Design notes: a minibinder for a YbaK/aminoacyl-tRNA synthetase-associated domain

The most distinctive residue of this site was a phenylalanine in a loop of the target, a broad apolar ring with charged residues nearby. The target was a YbaK/aminoacyl-tRNA synthetase-associated domain-containing protein from Lactobacillaceae, and the binder was a minibinder of 65 residues. Every effect reported here was judged from a predicted model of the interface, so structures and outcomes alike were computed, never measured.

Target sequence: MLEFVSVASHPEYVAPKMLSFLKSHELTDKIQVAQIDPQYADGEKLSETYGVDINQELNCLAFAGKRDGQIRYAAVVVLYGKRVNSGAVLKHAMDATKPSFANLDDVIAMTCMEFGSITPVGLPDDWQVLIDSSVKELDEVIIGGGRVDAKFKTTPQILAQLPHAKFVDQLTK
Starting binder: MKLSELLPIPGKFKLTKYGVLIVYEYNDDDPDARARLYKKKRNGEYYVLSTYFYDRDDEDDVVNQ

Computed backbone of the complex, before any changes:
């Protein structure tokens, strides 16, 4: 079983840039963190190995689109196992044309997160955080911790308080 | 898991400079697809780091960056 502790009590479990974000948004007492073995980070293995409820696990996918010649970025947050709907819903939510997966190198450079643990917490100020409405129904959720060896536990309500965050209907198919 | 066990036919893959192998898993007659991220251990074996789920009708978006 995973032992989730407040980030405030174990700040060493998060990367320095992530910790700075959490402090500046007064989230260190509102988000819990657990250390994991990266070999079991994927949602099925996380549940099987650590007993995490797979129905509380979320995926976060980075998308890019264009508006007036400028690139817009969004983190799309959905339940683990659900297919992302990148059609009209995402286009309207981002107010952008032809949304597609963001370029990996750009994402890593902008977020300073590890590939495989991109997460809605700690993103650049100008990113949107688009959360599928089905997530709102959960009491607690499990997301990546920005490092492949860490997971966060928090609530949908805390996620909705992130910069430019909102719930969006039908982000999954 | 060995590399040869990871590369599905007819899927495709991308080895990134971050040491993460992306393997796209789908069948031609099934729109449900997965992209799995694999990481290599020191002993040469791979483990699943993340799994993402998408519809193949949107696949151009997955590879177009």
């Amino acid at each position: 079983m995973l032992e989730f502790v407040s980030v405030a009590s174990h700040p060493e479990y998060v990367a320095p840039k992530m910790l700075s974000f959490l402090k500046s948004h007064e989230l260190t007492d509102k988000i819990q963190v657990a250390q994991i073995d990266p070999q079991y980070a994927d949602g099925e293995k996380l549940s099987e190995t650590y007993g995490v409820d797979i129905n509380q696990e979320l995926n976060c996918l980075a998308f890019a689109g264009k508006r007036d010649g400028q690139i817009r970025y969004a983190a799309v947050v959905v339940l683990y196992g659900k297919r992302v709907n990148s059609g009209a819903v995402l286009k309207h939510a981002m107010d952008a044309t032809k949304p597609s997966f963001a370029n990996l190198d750009d994402v890593i450079a902008m977020t300073c997160m590890e590939f495989g643990s991109i997460t809605p917490v700690g993103l650049p100020d100008d990113w949107q955080v688009l959360i599928d409405s089905s997530v709102k129904e959960l009491d607690e959720v499990i997301i990546g911790g920005g490092r492949v060896d860490a997971k966060f536990k928090t609530t949908p309500q805390i996620l909705a308080q992130l910069p430019h965050a909102k719930f969006v209907d039908q982000l999954t198919k | 898991m060995k590399l040869s066990e990871l590369l599905p036919i007819p899927g495709k893959f991308k080895l990134t400079k971050y040491g993460v192998l992306i393997v796209y898993e789908y069948n031609d007659d099934d729109p449900d697809a997965r992209a799995r991220l694999y990481k290599k251990k020191r002993n040469g074996e791979y483990y699943v780091l993340s799994t993402y789920f998408y519809d193949r009708d949107d696949e151009d978006d997955v590879v177009n960056q």

The phenylalanine was target Phe115. In the starting design, binder residues Thr16, Tyr18, Val20, Ile22 and Leu37 all met it. Around it, binder Lys17 paired with target Asp105, Asp32 with Arg83, and Asp55 and Asp58 with Lys173. The binder's strand 4 ran through the site, with backbone hydrogen bonds to target Asp42, Asn59 and Val84. Each variant below was built from the best design so far, and its replacements were kept only when it was predicted to be better.

Variant 1. The replacements were tyrosine 18 to asparagine and aspartate 32 to tryptophan. Tyr18, in a loop, lay against target Leu104, Asp105, Ile108 and Phe115 and hydrogen-bonded to Asp105; Asp32, in strand 3, formed a salt bridge with Arg83. The paired substitution was predicted to reduce affinity for the target. Asn18 kept only Phe115, and Trp32 touched Arg83 without the salt bridge. Probably the smaller, ringless asparagine covered less apolar surface and the neutral tryptophan lost a charge pair, but the two effects could not be separated.

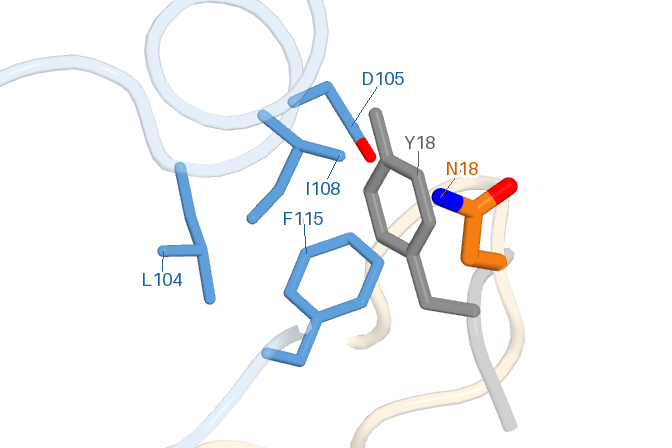
Tyrosine 18 to asparagine, old side chain gray and new one orange, with target Leu104, Asp105, Ile108 and Phe115 in blue. In every panel, a dashed line is a polar contact in that particular model; some don't hold up in repeat predictions, and the text doesn't count them.

Variant 2. Valine 20 became threonine, leucine 49 became histidine and tyrosine 52 became glutamate. Val20, in strand 2, met Phe115. In strand 4, Leu49 touched Gly116 and Val148 and shared a backbone hydrogen bond with Asp42, while Tyr52 covered Asn59 and Leu61. For binding to the target, this trio was predicted to be strongly detrimental. The model gave no trustworthy placement, so new contacts could not be read. More polar side chains at three largely apolar contacts were a plausible cause.

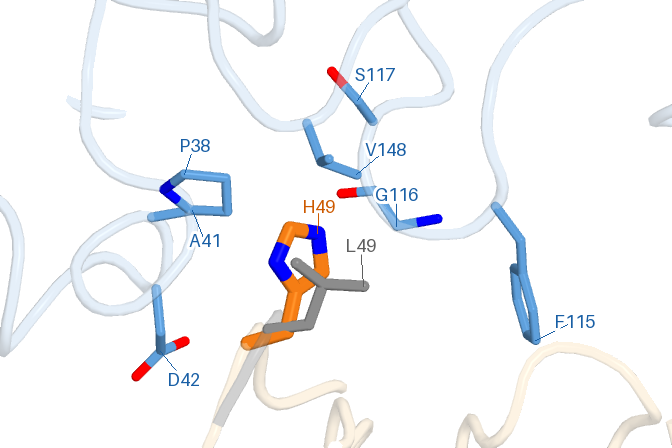
Leucine 49 to histidine, with the variant laid onto the earlier design's pose, near target Pro38, Ala41, Asp42, Phe115, Gly116, Ser117 and Val148.

Variant 3. Leucine 49 was changed to phenylalanine and aspartate 61 to asparagine. Leu49 had the contacts just described; Asp61, in helix 2, had no steady partner. I'd call this pair a clear loser for binding the target, as far as the prediction goes. Phe49 reached Phe115, Gly116 and Val148 but lost the backbone bond to Asp42, and Asn61 met Phe101. The whole binder shifted, and Tyr18 and Val20 lost contacts. The bulkier phenylalanine may have forced that shift.

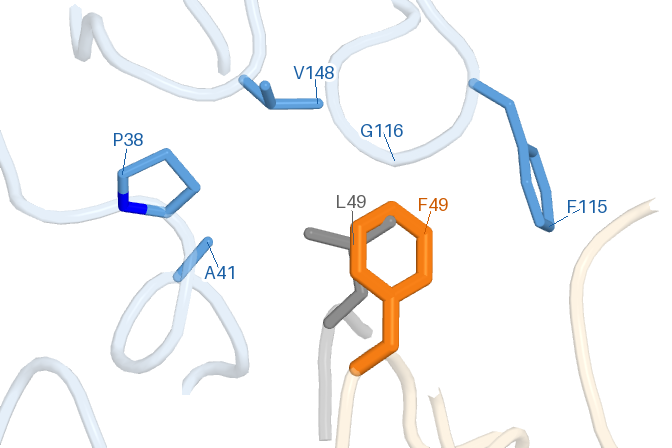
Leucine 49 to phenylalanine, beside target Pro38, Ala41, Phe115, Gly116 and Val148.

Variant 4. The replacements were lysine 41 to leucine and tyrosine 54 to isoleucine. Lys41, in strand 3, lay against target Gln39, and Tyr54, in strand 4, only grazed Arg83. The pair was predicted to be about neutral with respect to affinity, and was not carried forward. Leu41 stayed on Gln39 and Ile54 found Phe101. Both positions had few contacts to begin with, which may be why little changed.

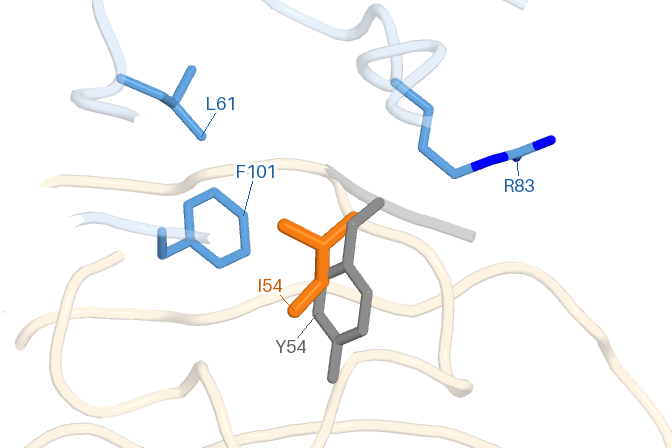
Tyrosine 54 to isoleucine, with target Leu61, Arg83 and Phe101.

Variant 5. Tyrosine 47 became leucine, phenylalanine 53 became tyrosine and aspartate 61 became glutamate. In strand 4, Tyr47 covered Pro38 and Gln39, and Phe53 lay on Tyr80, Gly81 and Arg83; Asp61 still had no steady partner. For binding to the target, the trio was predicted to be detrimental. Leu47 lost Pro38, Tyr53 lost Tyr80, and Glu61 made only faint contacts. Leucine's lack of a ring may explain the loss at Pro38, though the blame was shared among three replacements.

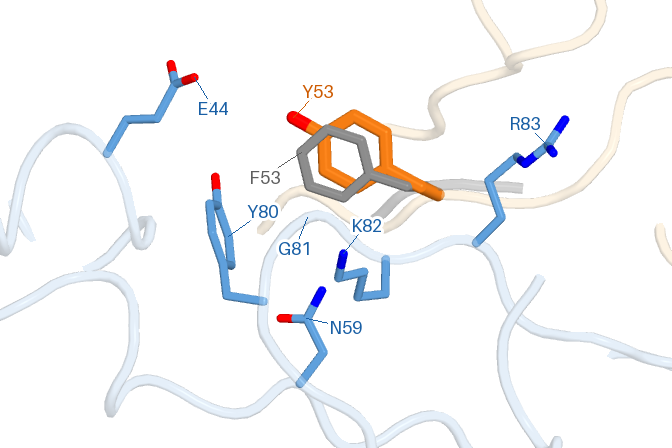
Phenylalanine 53 to tyrosine, with target Glu44, Asn59, Tyr80, Gly81, Lys82 and Arg83.

Variant 6. Arginine 42, in a loop, became lysine, and valine 63, in helix 2, became isoleucine. Neither old residue touched the target. The pair was predicted to enhance affinity, and both replacements were carried forward. Neither new residue touched the target either. Elsewhere, the Asp61 side chain gained a hydrogen bond to the backbone of Phe101 and Thr51 met Tyr80, while Ser50 and Tyr52 each lost a contact. The contacts did not show how the replacements caused this.

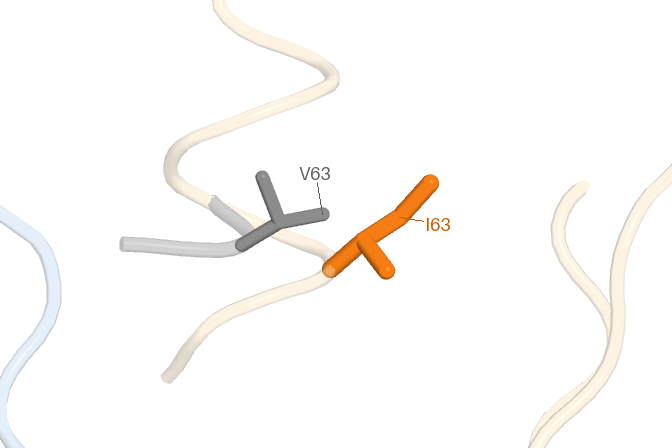
Valine 63 to isoleucine, with no target residue close enough to be drawn.

Variant 7. Phenylalanine 53 was changed to isoleucine and aspartate 61 to leucine. Phe53 lay on Tyr80, Gly81 and Arg83; Asp61 now touched Ser100 and Phe101 and bonded to the latter's backbone. I'd call this pair a loser for binding the target, by prediction. Ile53 lost Tyr80 but gained Lys82, while Leu61 added Phe63 and lost its hydrogen bond. An apolar leucine side chain cannot replace that bond, a likely part of the cost.

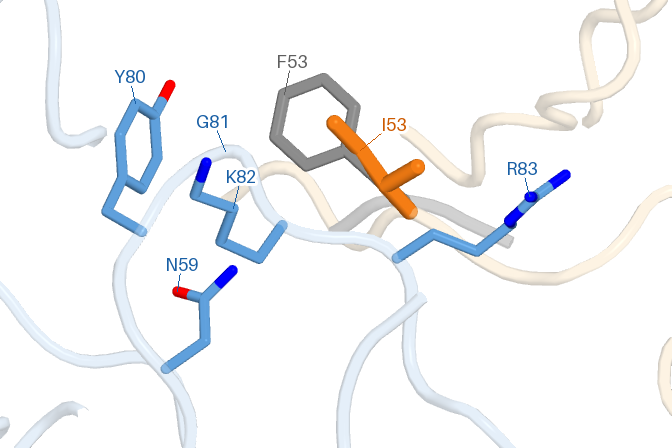
Phenylalanine 53 to isoleucine, with target Asn59, Tyr80, Gly81, Lys82 and Arg83.

Variant 8. The replacements were lysine 41 to leucine and valine 48 to lysine. Lys41 now merely brushed Gln39, and Val48, in strand 4, lay against Asp42. Together they were predicted to reduce affinity greatly. Lys48 did form a salt bridge with Asp42, yet Lys17 lost its own with Asp105, and Tyr18 lost Leu104 and its hydrogen bond to Asp105. The local contacts did not explain the result. Leucine 41 had appeared in a neutral variant, so suspicion fell on lysine 48, though the background had changed.

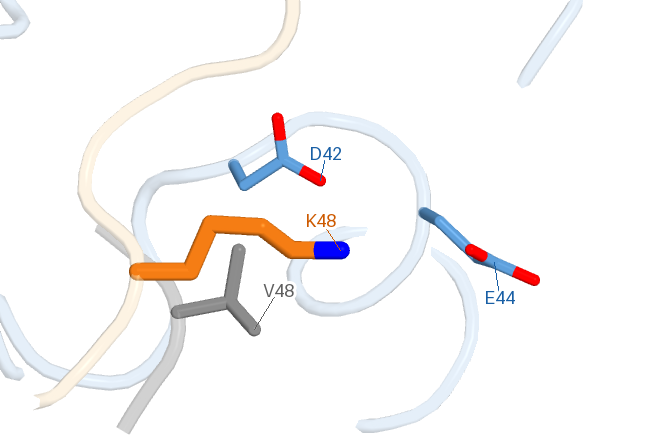
Valine 48 to lysine, with target Asp42 and Glu44.

Variant 9. Tyrosine 47 became histidine, serine 50 became alanine and aspartate 55 became alanine. Tyr47 covered Pro38 and Gln39, Ser50 sat at the edge of Asp42 and Gly116, and Asp55 held salt bridges with Arg83 and Lys173. For binding to the target, the trio was predicted to be detrimental. His47 and Ala50 kept their neighbors, but Ala55 lost both salt bridges. Since alanine carries no charge, that loss was the likeliest contributor, though not an isolated one.

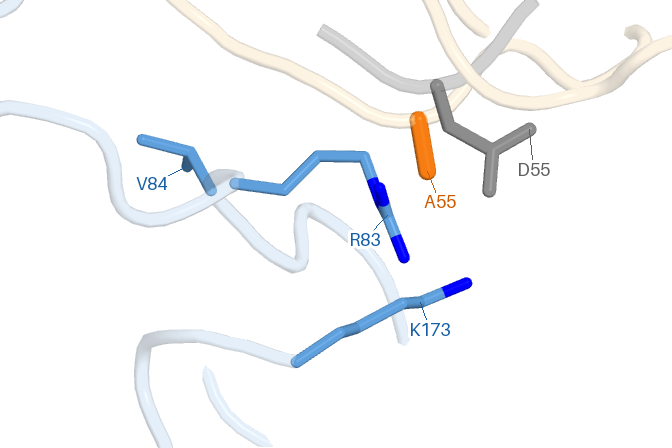
Aspartate 55 to alanine, with target Arg83, Val84 and Lys173.

Variant 10. Leucine 37, in strand 3, became glutamate, and tyrosine 47 became methionine. Leu37 pressed on Phe115; Tyr47 lay on Pro38 and Gln39. I'd call this pair a heavy loser for binding the target, again by prediction. Met47 kept both contacts, but Glu37 lost Phe115 and only skimmed Leu104 and Gly116. A charged side chain was probably a poor partner for that apolar ring.

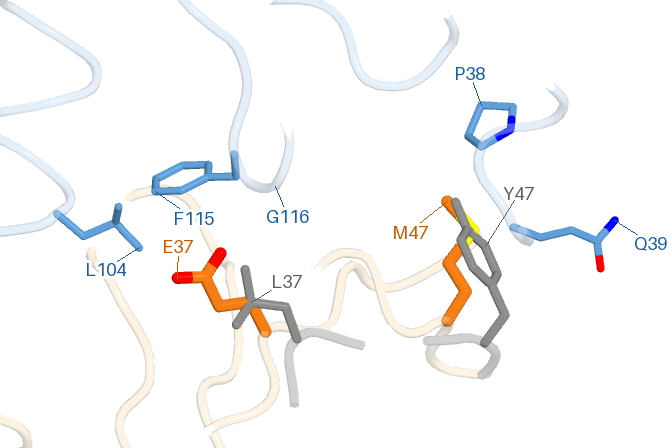
Tyrosine 47 to methionine and leucine 37 to glutamate, with target Pro38, Gln39, Leu104, Phe115 and Gly116.

Variant 11. Lysine 17, in a loop, became arginine, and valine 48 became threonine. Lys17 paired with Asp105, and Val48 lay against Asp42. The pair was predicted to reduce affinity. Arg17 kept the salt bridge and Thr48 kept Asp42, but Tyr18 lost Phe115 and Asp61 lost Phe101. The contacts at the replaced positions did not explain the decline.

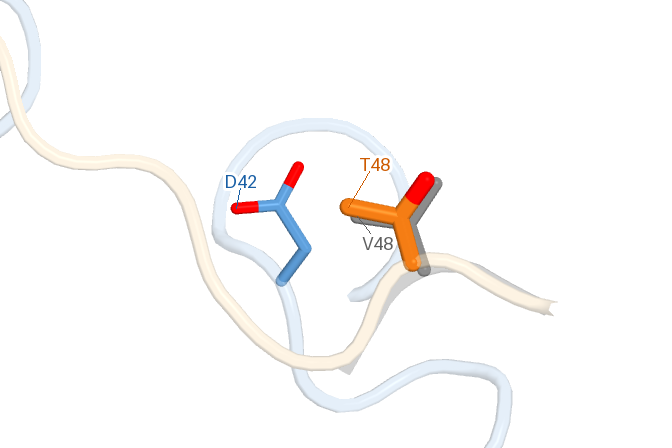
Valine 48 to threonine, with target Asp42.

Variant 12. Proline 8, in helix 1, became lysine; phenylalanine 13, in strand 1, became histidine; and tyrosine 54 became phenylalanine. The first two had no target contact, and Tyr54 only grazed Arg83. For binding to the target, the trio was predicted to be strongly detrimental. Phe54 met Phe101, but the binder shifted, and Thr16, Val20 and Ile22 all lost Phe115. That broad loss fits the poor result, though the contacts did not show which replacement caused the shift.

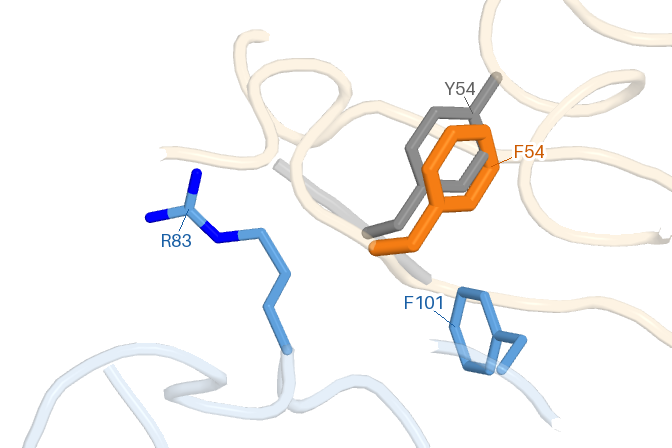
Tyrosine 54 to phenylalanine, with target Arg83 and Phe101.

Variant 13. Aspartate 28 became glutamate and asparagine 43 became aspartate, both in loops, and glutamate 59, in helix 2, became leucine. None touched the target. I'd call this trio a winner for binding the target, by prediction, and all three were carried forward. The new residues made no contact either. Tyr54 gained Leu61 and Val84, while Asp61 lost its bond to Phe101. The contacts gave no clear reason for the gain.

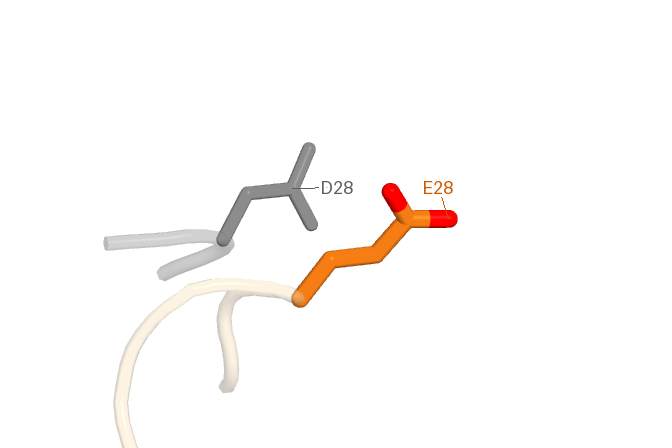
Aspartate 28 to glutamate, with no target residue close enough to be drawn.

Variant 14. Threonine 16, in strand 1, became methionine, and threonine 51, in strand 4, became valine. Thr16 grazed Leu104 and Phe115. Thr51 bonded through its backbone to Asp42 and Asn59, bonded to Asp42 through its side chain, and touched Tyr80. The pair was predicted to reduce affinity. Met16 met Phe115, and Val51 kept the backbone bonds but lost Tyr80 and the side-chain bond. Valine's side chain cannot hydrogen-bond, which probably contributed.

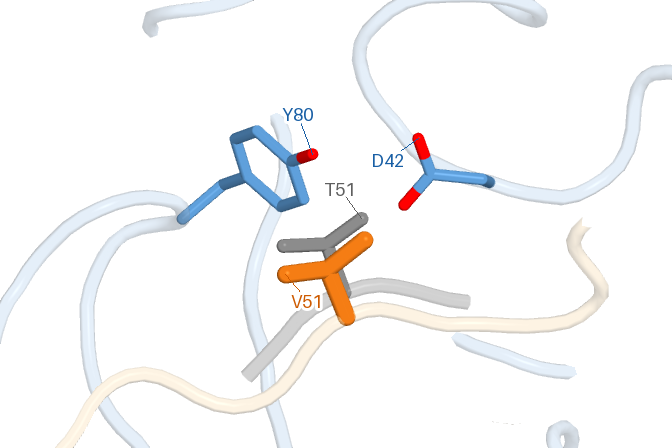
Threonine 51 to valine, with target Asp42 and Tyr80.

Variant 15. Aspartate 58, in helix 2, became alanine, and glutamine 65, at the chain's end, became aspartate. Asp58 hydrogen-bonded to Ser86; Gln65 lay on Phe101, its side chain bonded to the backbone of Ala102. For binding to the target, the pair was predicted to be detrimental. Ala58 touched Phe63 instead, and Asp65 reached nothing steadily. Alanine could not replace the lost hydrogen bond, and aspartate is shorter than glutamine; either may have mattered.

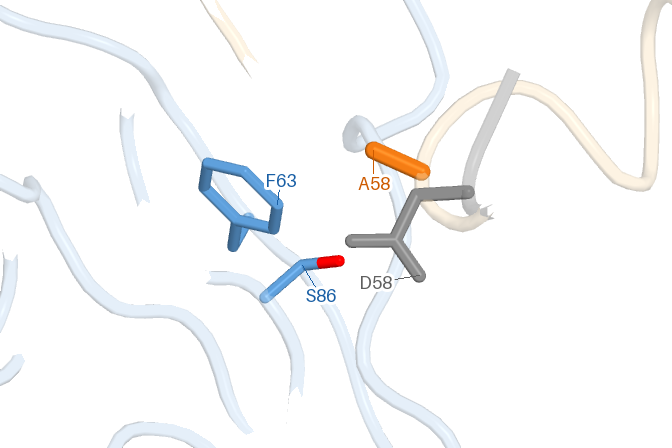
Aspartate 58 to alanine, with the old binder laid onto the new pose, near target Phe63 and Ser86.

Variant 16. Tyrosine 47 became methionine, tyrosine 52 became tryptophan and glutamine 65 became methionine. Tyr47 covered Pro38 and Gln39, Tyr52 covered Asn59 and Leu61, and Gln65 had the contacts just given. I'd call this trio roughly neutral for binding the target, by prediction; it was not carried forward. Met47 kept its neighbors, Trp52 exchanged Asn59 for Phe115, and Met65 kept Phe101 but lost its hydrogen bond. Gains and losses may have balanced.

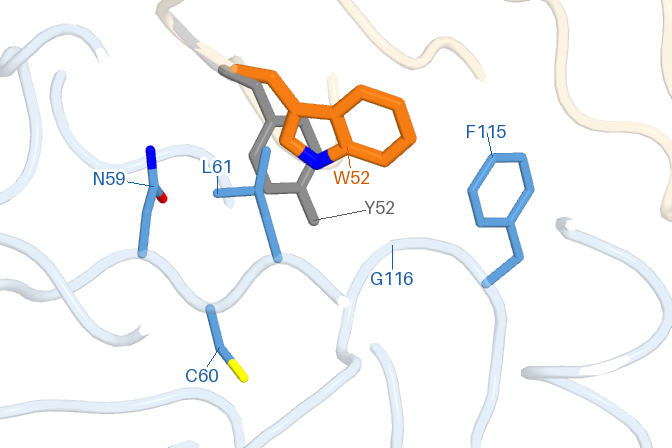
Tyrosine 52 to tryptophan, with target Asn59, Cys60, Leu61, Phe115 and Gly116.

Variant 17. Threonine 16 became phenylalanine and tyrosine 52 became glutamate. Thr16 grazed Leu104 and Phe115, and Tyr52 covered Asn59 and Leu61. The pair was predicted to reduce affinity. Phe16 found no steady contact, and Glu52 kept only Leu61. A charged group against leucine was probably unfavorable, but the share of each replacement stayed unknown.

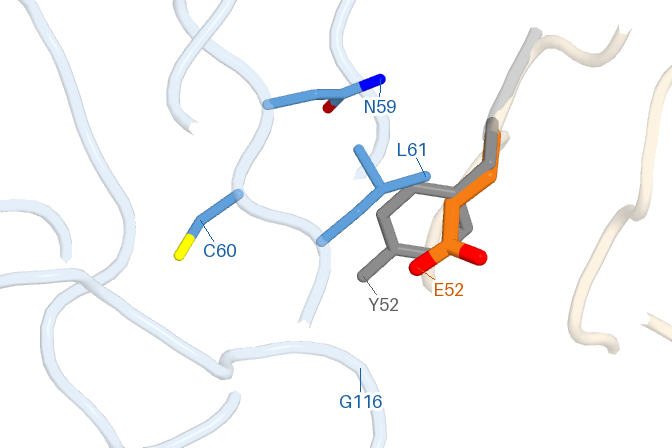
Tyrosine 52 to glutamate, with target Asn59, Cys60, Leu61 and Gly116.

Variant 18. Proline 8 became lysine and tyrosine 54 became phenylalanine. Pro8 had no target contact; Tyr54 now touched Leu61, Val84 and Phe101. For binding to the target, the pair was predicted to be beneficial, and both were carried forward. Lys8 touched nothing, and Phe54 made only light contacts, so the local picture did not explain the gain. Elsewhere, Arg36 gained a salt bridge with Glu44. The same pair had failed alongside histidine 13, which pointed to that histidine as the earlier problem, though in a different background.

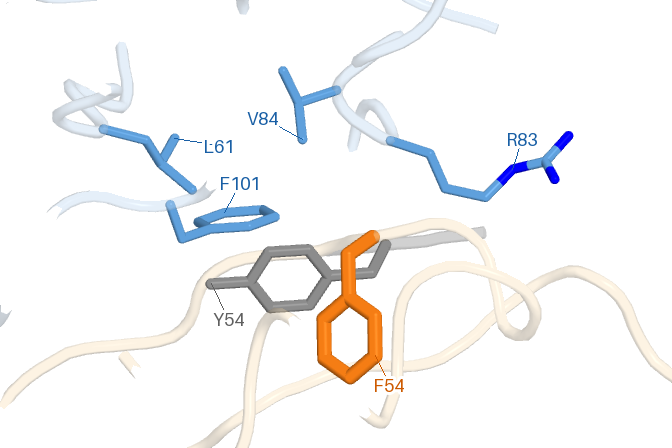
Tyrosine 54 to phenylalanine, with target Leu61, Arg83, Val84 and Phe101.

That last variant was the best design overall, predicted to be far better than the start. It carried lysine 8, glutamate 28, lysine 42, aspartate 43, phenylalanine 54, leucine 59 and isoleucine 63.

Final binder: MKLSELLKIPGKFKLTKYGVLIVYEYNEDDPDARARLYKKKKDGEYYVLSTYFFDRDDLDDVINQ

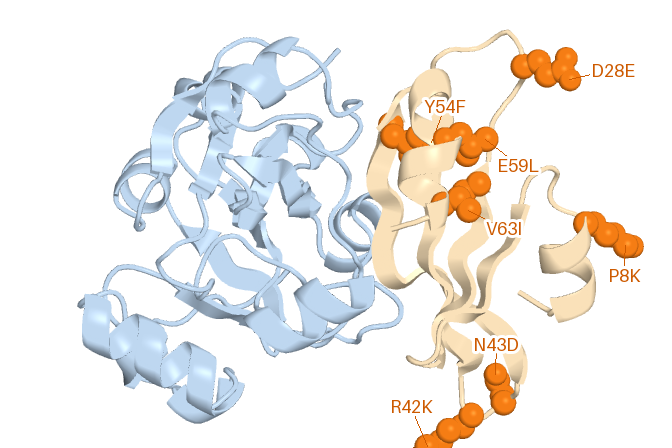
The whole final complex, target pale blue and binder pale orange, with the side chains that differ from the start as orange spheres.

What did this target want from a binder? Around Phe115, the predictions favored apolar side chains at binder positions 20, 22 and 37, with Tyr18 also reaching Asp105; glutamate at 37 was the likeliest fault in its variant. On strand 4, they favored Leu49, since histidine and phenylalanine there both appeared in strongly losing variants, and Phe53 over tyrosine or isoleucine. An aromatic residue suited position 52, where tryptophan came out neutral in company and glutamate sat in two losing variants. Tyr47 served well against Pro38, though methionine was tolerated once. Thr51 was worth keeping for its bond to Asp42, and Val48 over lysine or threonine, though the contacts did not say why.

Charge was favored where it had a partner: Lys17 for Asp105, Asp32 and Asp55 for Arg83, and Asp55 also for Lys173. Asp58, Asp61 and Gln65 offered hydrogen bonds at the edge. Most of these lessons came from combined replacements and keep that doubt. The predictions advised against putting charge on apolar contacts, bulk at position 49, or histidine at position 13. Every predicted improvement came from variants that left the main contact residues alone, so positions away from the interface deserved attention too.